Client: What surface of the target, a bacterial glutaredoxin, does this nanobody cover?

Consultant: A patch of helix, strand and loop, where an exposed tryptophan and several aliphatic side chains lie beside acidic ones. All the structures and binding outcomes here are computed by a model, not measured.

Client: The target sequence is: MSEIQQVIQETVEGNRVVLFMKGSKTFPQCGFSARAVEILKRCGTEFKDVNVLTDPQLRQGIKDFSNWPTIPQIYVDGKFIGGSDILIEMYESGELQRLLTP

The starting binder is: QVQLQESGGGLVQPGGSLRLSCAASGSISRIILTGWYRQAPGKQREQVATIFRNGRTDYADSVKGRFTISRDNAKNTVYLQMNSLKPEDTAVYYCNAGLRIGIGVFAHSWGQGTQVTVSS

The predicted pose of the binder on its target:
């Protein structure tokens, strides 16, 4: 396991909900990242945001970690749940709200 | 189980065009995205284009404006139209399908690959 893979693993294990995104939750820098932030906020969920634009190794590393080609990426309880498209579908169906309920 | 069959690769001159096809069969209802990756000799495999179930597309910066990904749901086939081809596009192109089989549970199926060679 590479250094960046270990960092990602520790991050997703150390926080219940993690969003790897372009920008920050306060200042998203991509429409897909902004949408993911909006959905998580509508669910009333606290989450850790991680800005992949600050580190090219992290940006590529998260794609390798999840085997998923795009940013953003959402992790819940250490598990990759999906990107913005899956998050939207789960939100519209109620599945995301149920997953996030303690 | 999803099986993917690529076709359409070949040899083409710089500036030329090719259309790749990726026909999917099997348990295709679980596919949430389909895409093309490429690998040139001595390089890491890279994402080229992806089409999501909802129709959204995503492209690598190096191919934006030249390549178009599309889908024919009746034929369960995803296409990659490659225009204005350059020698640096030379690679084996792989089709990949991503499947969602549960909450947080994903699987991927890969095709065998099709060679695209762009040479003057």

Numbering runs sequentially along each chain, without an antibody scheme. Take R56Y with F106Y. In CDR2, R56 packs against the target's F32 and forms a salt bridge with D85. In CDR3, F106 lies against the target's W68, F80, I81 and I86. Is predicted binding stronger or weaker?

Consultant: Much weaker. Y56 keeps F32 but loses the salt bridge. Y106 gains a hydrogen bond to the I81 backbone and loses I86, while the binder's L33 picks up P69. The lost charge pair or hydrophobic contact could each be responsible. The start remains the current lead.

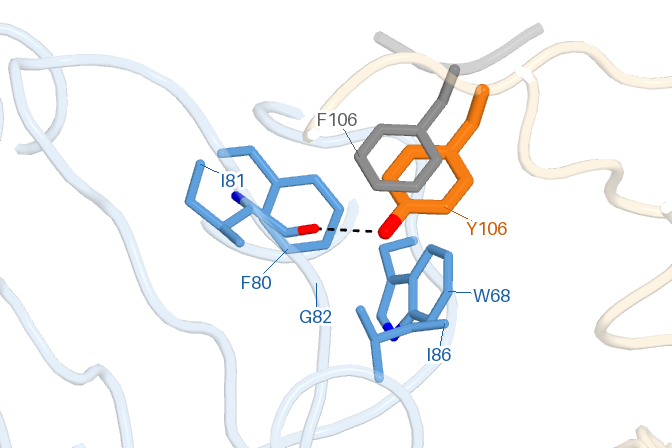
F106Y is shown with target W68, F80, I81, G82 and I86, with the old side chain gray, the new one orange and target residues blue. Here and below, any dashes link polar atoms that lie close in one sampled model; a bond that most other predictions lack is treated as absent in the text.

Client: L33, in CDR1, rests on the target's W68, and G104, in CDR3, only grazes K79, F80 and I81. How do L33S and G104D affect predicted affinity?

Consultant: It falls sharply, and the model cannot place the binder with confidence. Serine may offer the tryptophan too little surface, or aspartate may not fit where glycine does.

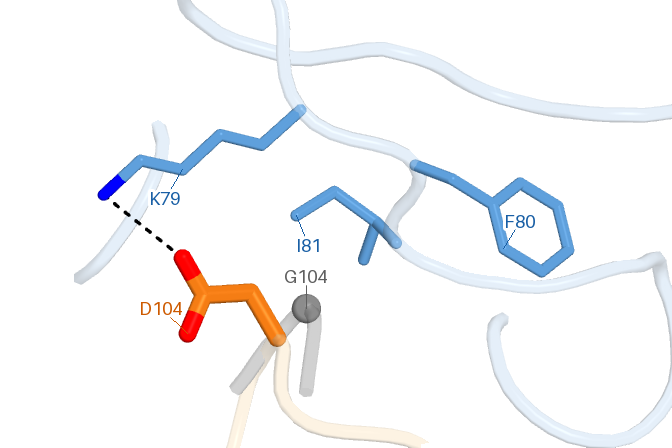
G104D is shown with target K79, F80 and I81.

Client: What affinity change is expected for L33M with F106S, replacing two side chains that touch the target's W68?

Consultant: A large decrease, and the binder shifts. M33 now meets the target's D85, I86 and E89, and S106 only brushes I86. The binder's R100 loses I86, and its I103 loses E95. Neither new residue holds W68, which may explain the slide.

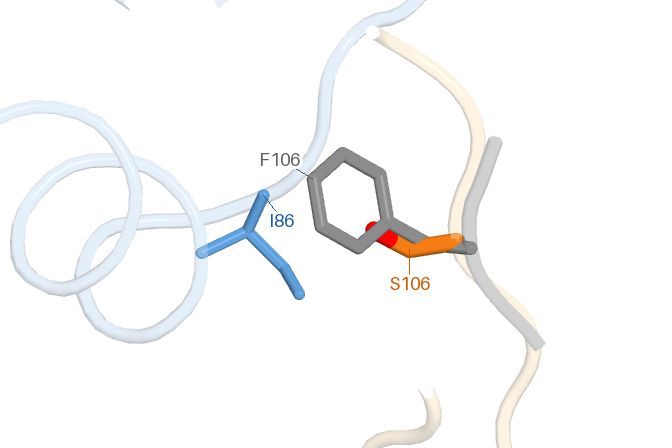
F106S is shown in an overlay with target I86.

Client: R53, in CDR2, forms a salt bridge with the target's E89, and F106 sits in its hydrophobic patch. With R53K and F106K, is modelled binding tightened or loosened?

Consultant: Greatly loosened, with no reliable placement. Lysine preserves the charge at 53 but brings one into nonpolar surroundings at 106. I suspect the latter, though this variant cannot separate them.

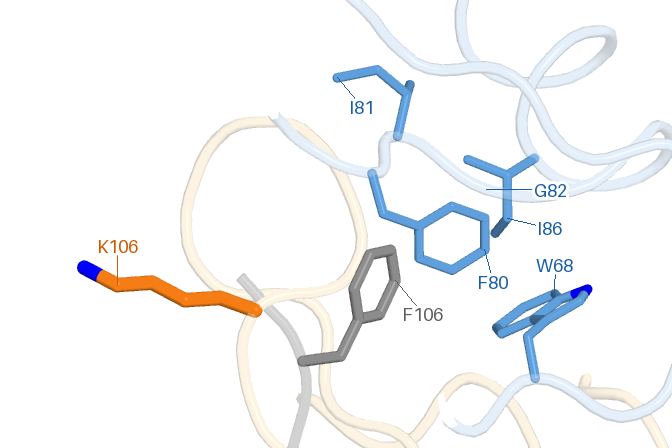
F106K is shown with target W68, F80, I81, G82 and I86.

Client: I103, in CDR3, touches the target's E95 and L99 and makes a backbone hydrogen bond to K79. Does I103Y, with F106V in the hydrophobic patch, predict stronger or weaker binding?

Consultant: Far weaker, and no trustworthy complex emerges. Tyrosine may crowd its site, while valine may be too short to span the phenylalanine's partners.

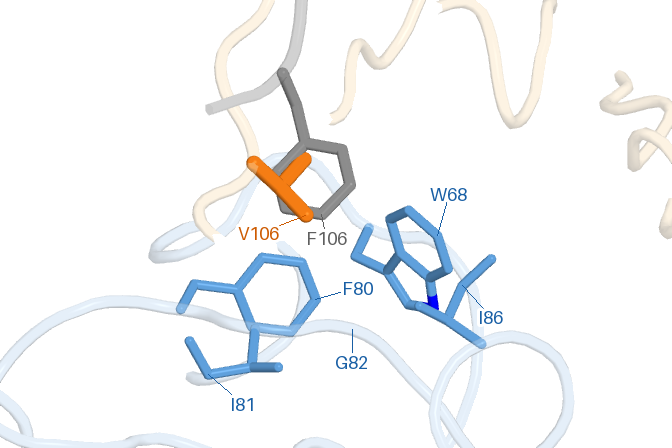
F106V is shown with target W68, F80, I81, G82 and I86.

Client: Evaluate F106L alone, changing the ring that meets the target's W68, F80, I81 and I86.

Consultant: Predicted affinity drops steeply, and the binder's position becomes uncertain. This isolates 106: even another sizeable hydrophobic residue cannot stand in. The patch seems to favor a broad, flat, nonpolar ring, so losing F106 may have contributed to each earlier drop involving it.

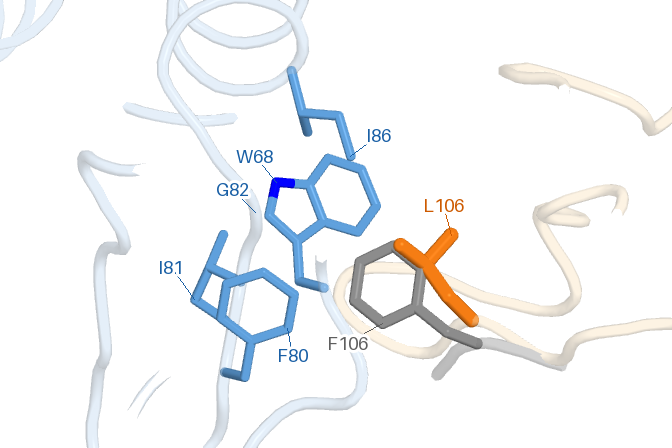
F106L is shown in an overlay with target W68, F80, I81, G82 and I86.

Client: L33 leans on the target's W68, while I101, in CDR3, has no lasting contact. What is the expected affinity change for L33I with I101L?

Consultant: An increase, so this becomes the current lead, carrying both edits. I33 keeps W68 and adds P69, although the binder's F106 loses W68. L101 still makes no consistent contact. Isoleucine's branching may fit this target loop better, but an indirect effect of L101 on CDR3 is also possible.

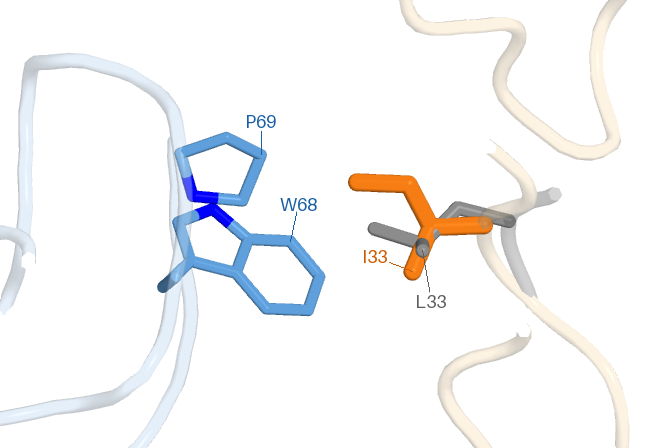
L33I is shown with target W68 and P69.

Client: F52, in CDR2, lies against the target's T70 and D85. H108, in CDR3, touches N67 and hydrogen bonds to its backbone. Do F52R and H108Y tighten or loosen predicted binding?

Consultant: They loosen it greatly, and the binder docks differently. R52 meets the target's I88 and forms a salt bridge with E92, while Y108 lies on W68 and I86. Those contacts apparently do not make up for the original arrangement.

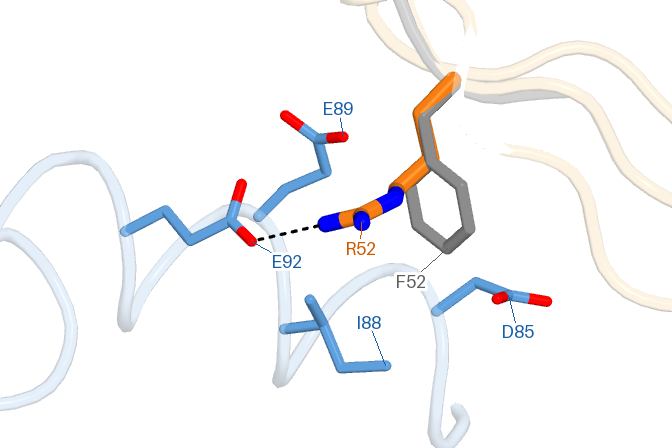
F52R is shown in an overlay with target D85, I88, E89 and E92.

Client: In the current lead, F52 covers the target's T70 and D85, and F106 covers F80, I81 and I86. Is the F52H and F106V variant predicted to bind more strongly or more weakly?

Consultant: Much more weakly, without a dependable docking position. Both edits shrink nonpolar surfaces. Given the F106L result, valine could account for this alone, so we learn little about histidine at 52.

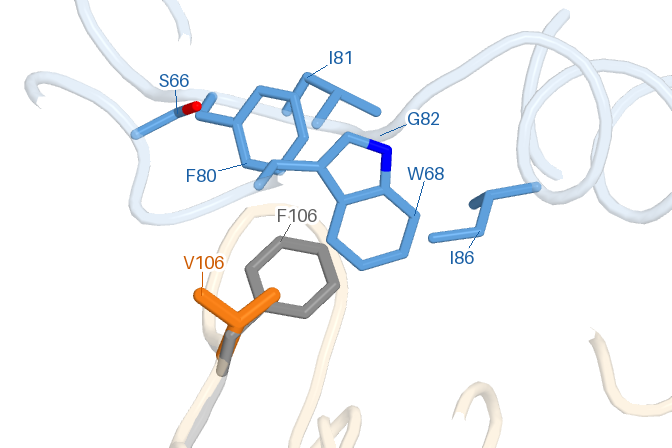
F106V is shown in an overlay with target S66, W68, F80, I81, G82 and I86.

Client: The binder's I32, in CDR1, touches the target's W68 and I86. What does I32V do to computed affinity?

Consultant: Affinity increases, and V32 joins I33 and L101 in the current lead. Valine keeps both partners, and the binder's F106 regains W68. Trimming one methyl group may let these side chains settle together around the tryptophan.

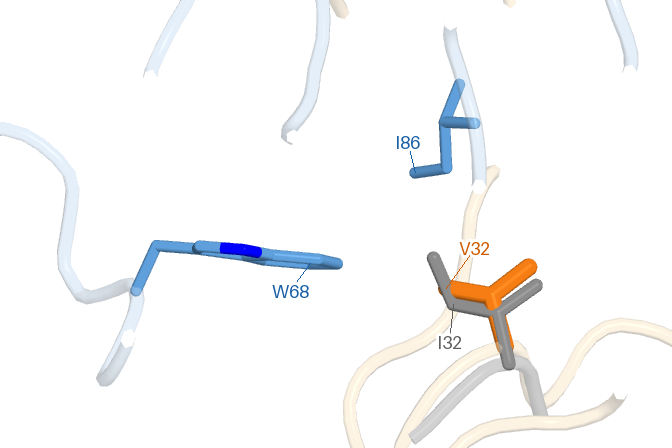
I32V is shown with target W68 and I86.

Client: With V32 against the target's W68 and I86, what change is expected from V32L?

Consultant: A large decrease in predicted affinity. L32 keeps I86 but loses W68. Two other contacts present in the current lead also go: F52 with the target's W68, and N54's hydrogen bond to D85. Leucine branches farther from the backbone than valine or isoleucine, which may disturb the neighboring CDR2.

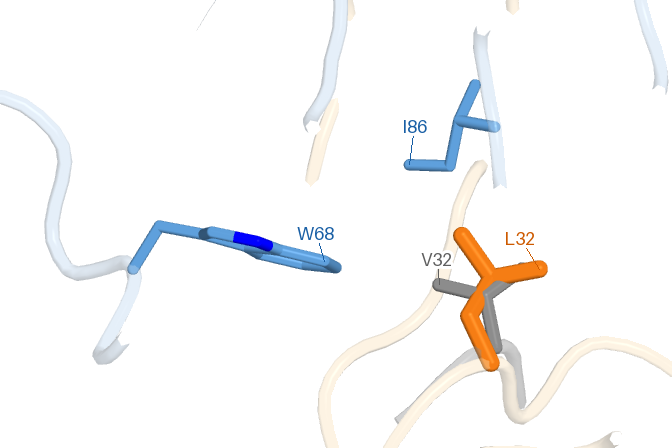
V32L is shown with target W68 and I86.

Client: F52 now touches the target's W68, T70 and D85, and D58, also in CDR2, touches T70. With F52W and D58E, is modelled binding tightened or loosened?

Consultant: Loosened considerably. W52 keeps T70 and D85 and hydrogen bonds to the latter, but loses W68, which the binder's H108 picks up. E58 scarcely reaches T70, and N54 loses its bond to D85. Either larger side chain might unsettle CDR2.

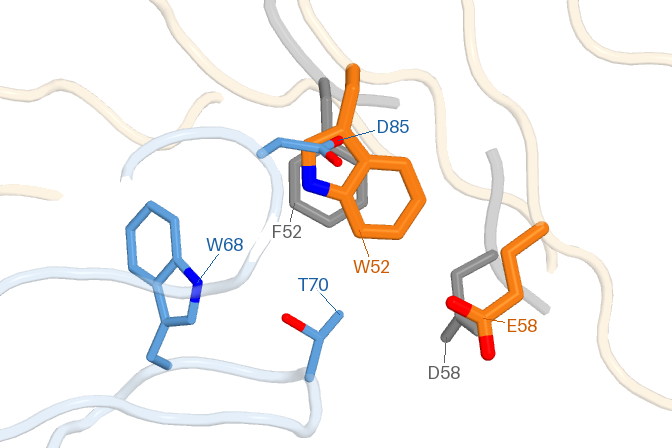
F52W and D58E are shown with target W68, T70 and D85.

Client: And V32N, at the valine touching the target's W68 and I86: stronger or weaker in the prediction?

Consultant: Far weaker than the current lead. N32 retains only I86. Asparagine is close to valine in size, but polar and unbranched at the beta carbon. Both residues that keep W68 from this position are nonpolar and beta-branched, suggesting that combination matters.

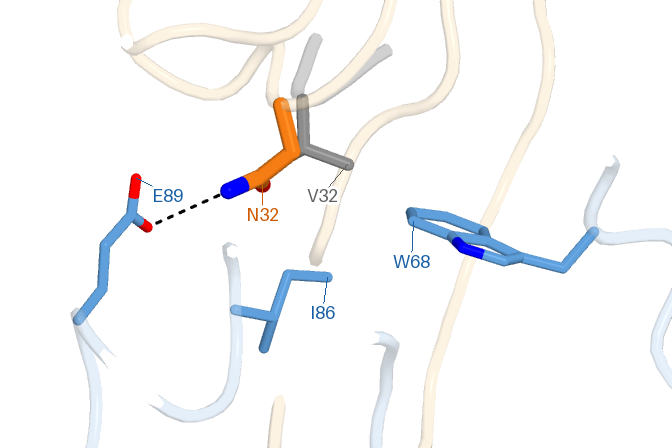
V32N is shown with target W68, I86 and E89.

Client: R100, in CDR3, lies along the target's I86 and M90 and forms a salt bridge with E95. F106 again touches W68, F80, I81 and I86. Evaluate R100D with F106H.

Consultant: Predicted affinity decreases greatly, and the binder adopts another orientation. D100 has no stable partner, and H106 lands on I86 and M90. Reversing the charge near E95 probably hurts, as may the smaller, more polar ring, but their shares are unknown.

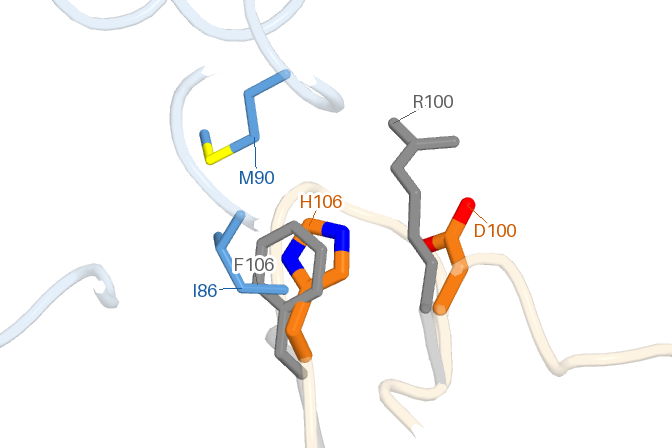
F106H and R100D are shown in an overlay with target I86 and M90.

Client: R53 pairs with the target's E89, while R56 pairs with D85 and touches the target's F32. What affinity change is expected from R53L with R56I?

Consultant: A large decrease. I56 keeps F32, but L53 finds no lasting contact. Both salt bridges vanish, along with the bond from the binder's N54 to D85. Hydrocarbon side chains seem a poor match for this acidic helix.

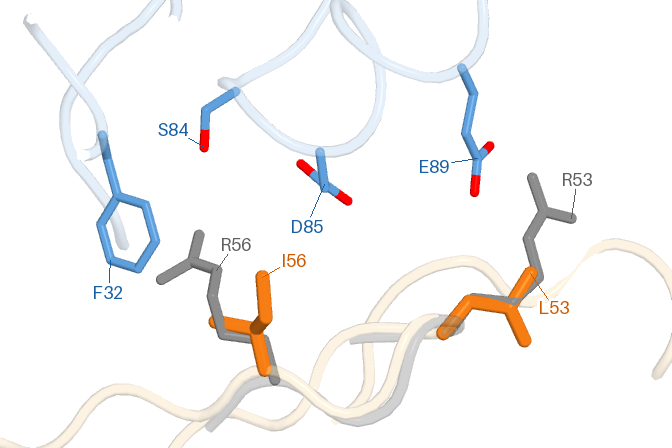
R56I and R53L are shown with target F32, S84, D85 and E89.

Client: With F52W alone, replacing the ring on the target's W68, T70 and D85, is predicted binding tightened or loosened?

Consultant: Greatly loosened. W52 keeps all three partners and adds I86 and a hydrogen bond to D85, while the binder's H108 gains W68. However, I33 and the framework residue Q47 lose P69, and D58 loses T70. The larger ring may push its neighbors off the target, and it could explain the earlier drop without D58E.

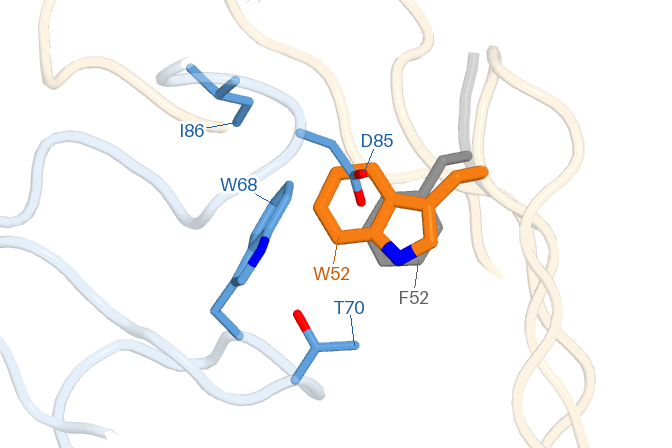
F52W is shown with target W68, T70, D85 and I86.

Client: Which design is best overall?

Consultant: The one carrying I32V, L33I and I101L. It is predicted to bind far better than the start, with a confidently modelled interface.

Its sequence is: QVQLQESGGGLVQPGGSLRLSCAASGSISRIVITGWYRQAPGKQREQVATIFRNGRTDYADSVKGRFTISRDNAKNTVYLQMNSLKPEDTAVYYCNAGLRLGIGVFAHSWGQGTQVTVSS

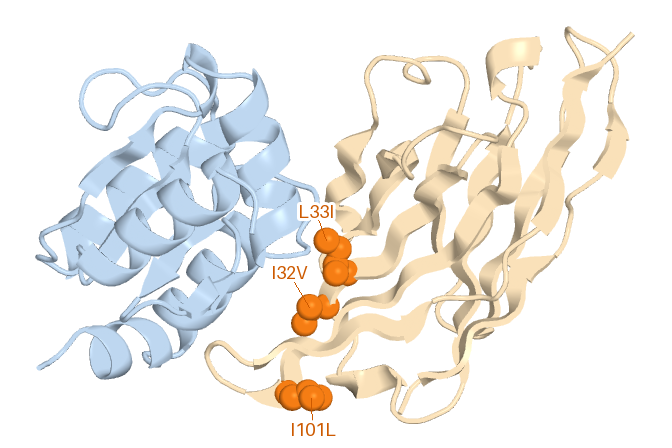
The final complex is shown with the target pale blue, the binder pale orange and side chains that differ from the start as orange spheres.

Client: What does this target want from a binder?

Consultant: The predictions favor closely fitted nonpolar side chains around the target's W68 and I86. On the binder, that means small, beta-branched valine at 32, probably isoleucine at 33, and phenylalanine at 52 and 106, with F106 also reaching the target's F80 and I81.

Around that core, they favor keeping the binder's R53, R56 and R100 opposite the target's E89, D85 and E95, though these were only changed in combinations. Supporting contacts run from the binder's N54 to D85, D58 to T70, Q47 to P69, H108 to N67, and I103 to E95 and L99.

They argue against leucine or asparagine at 32, tryptophan at 52, replacing F106, and stripping positive charge from the acidic rim. An added hydrogen bond or salt bridge appears to be a poor trade when it disturbs the surrounding fit.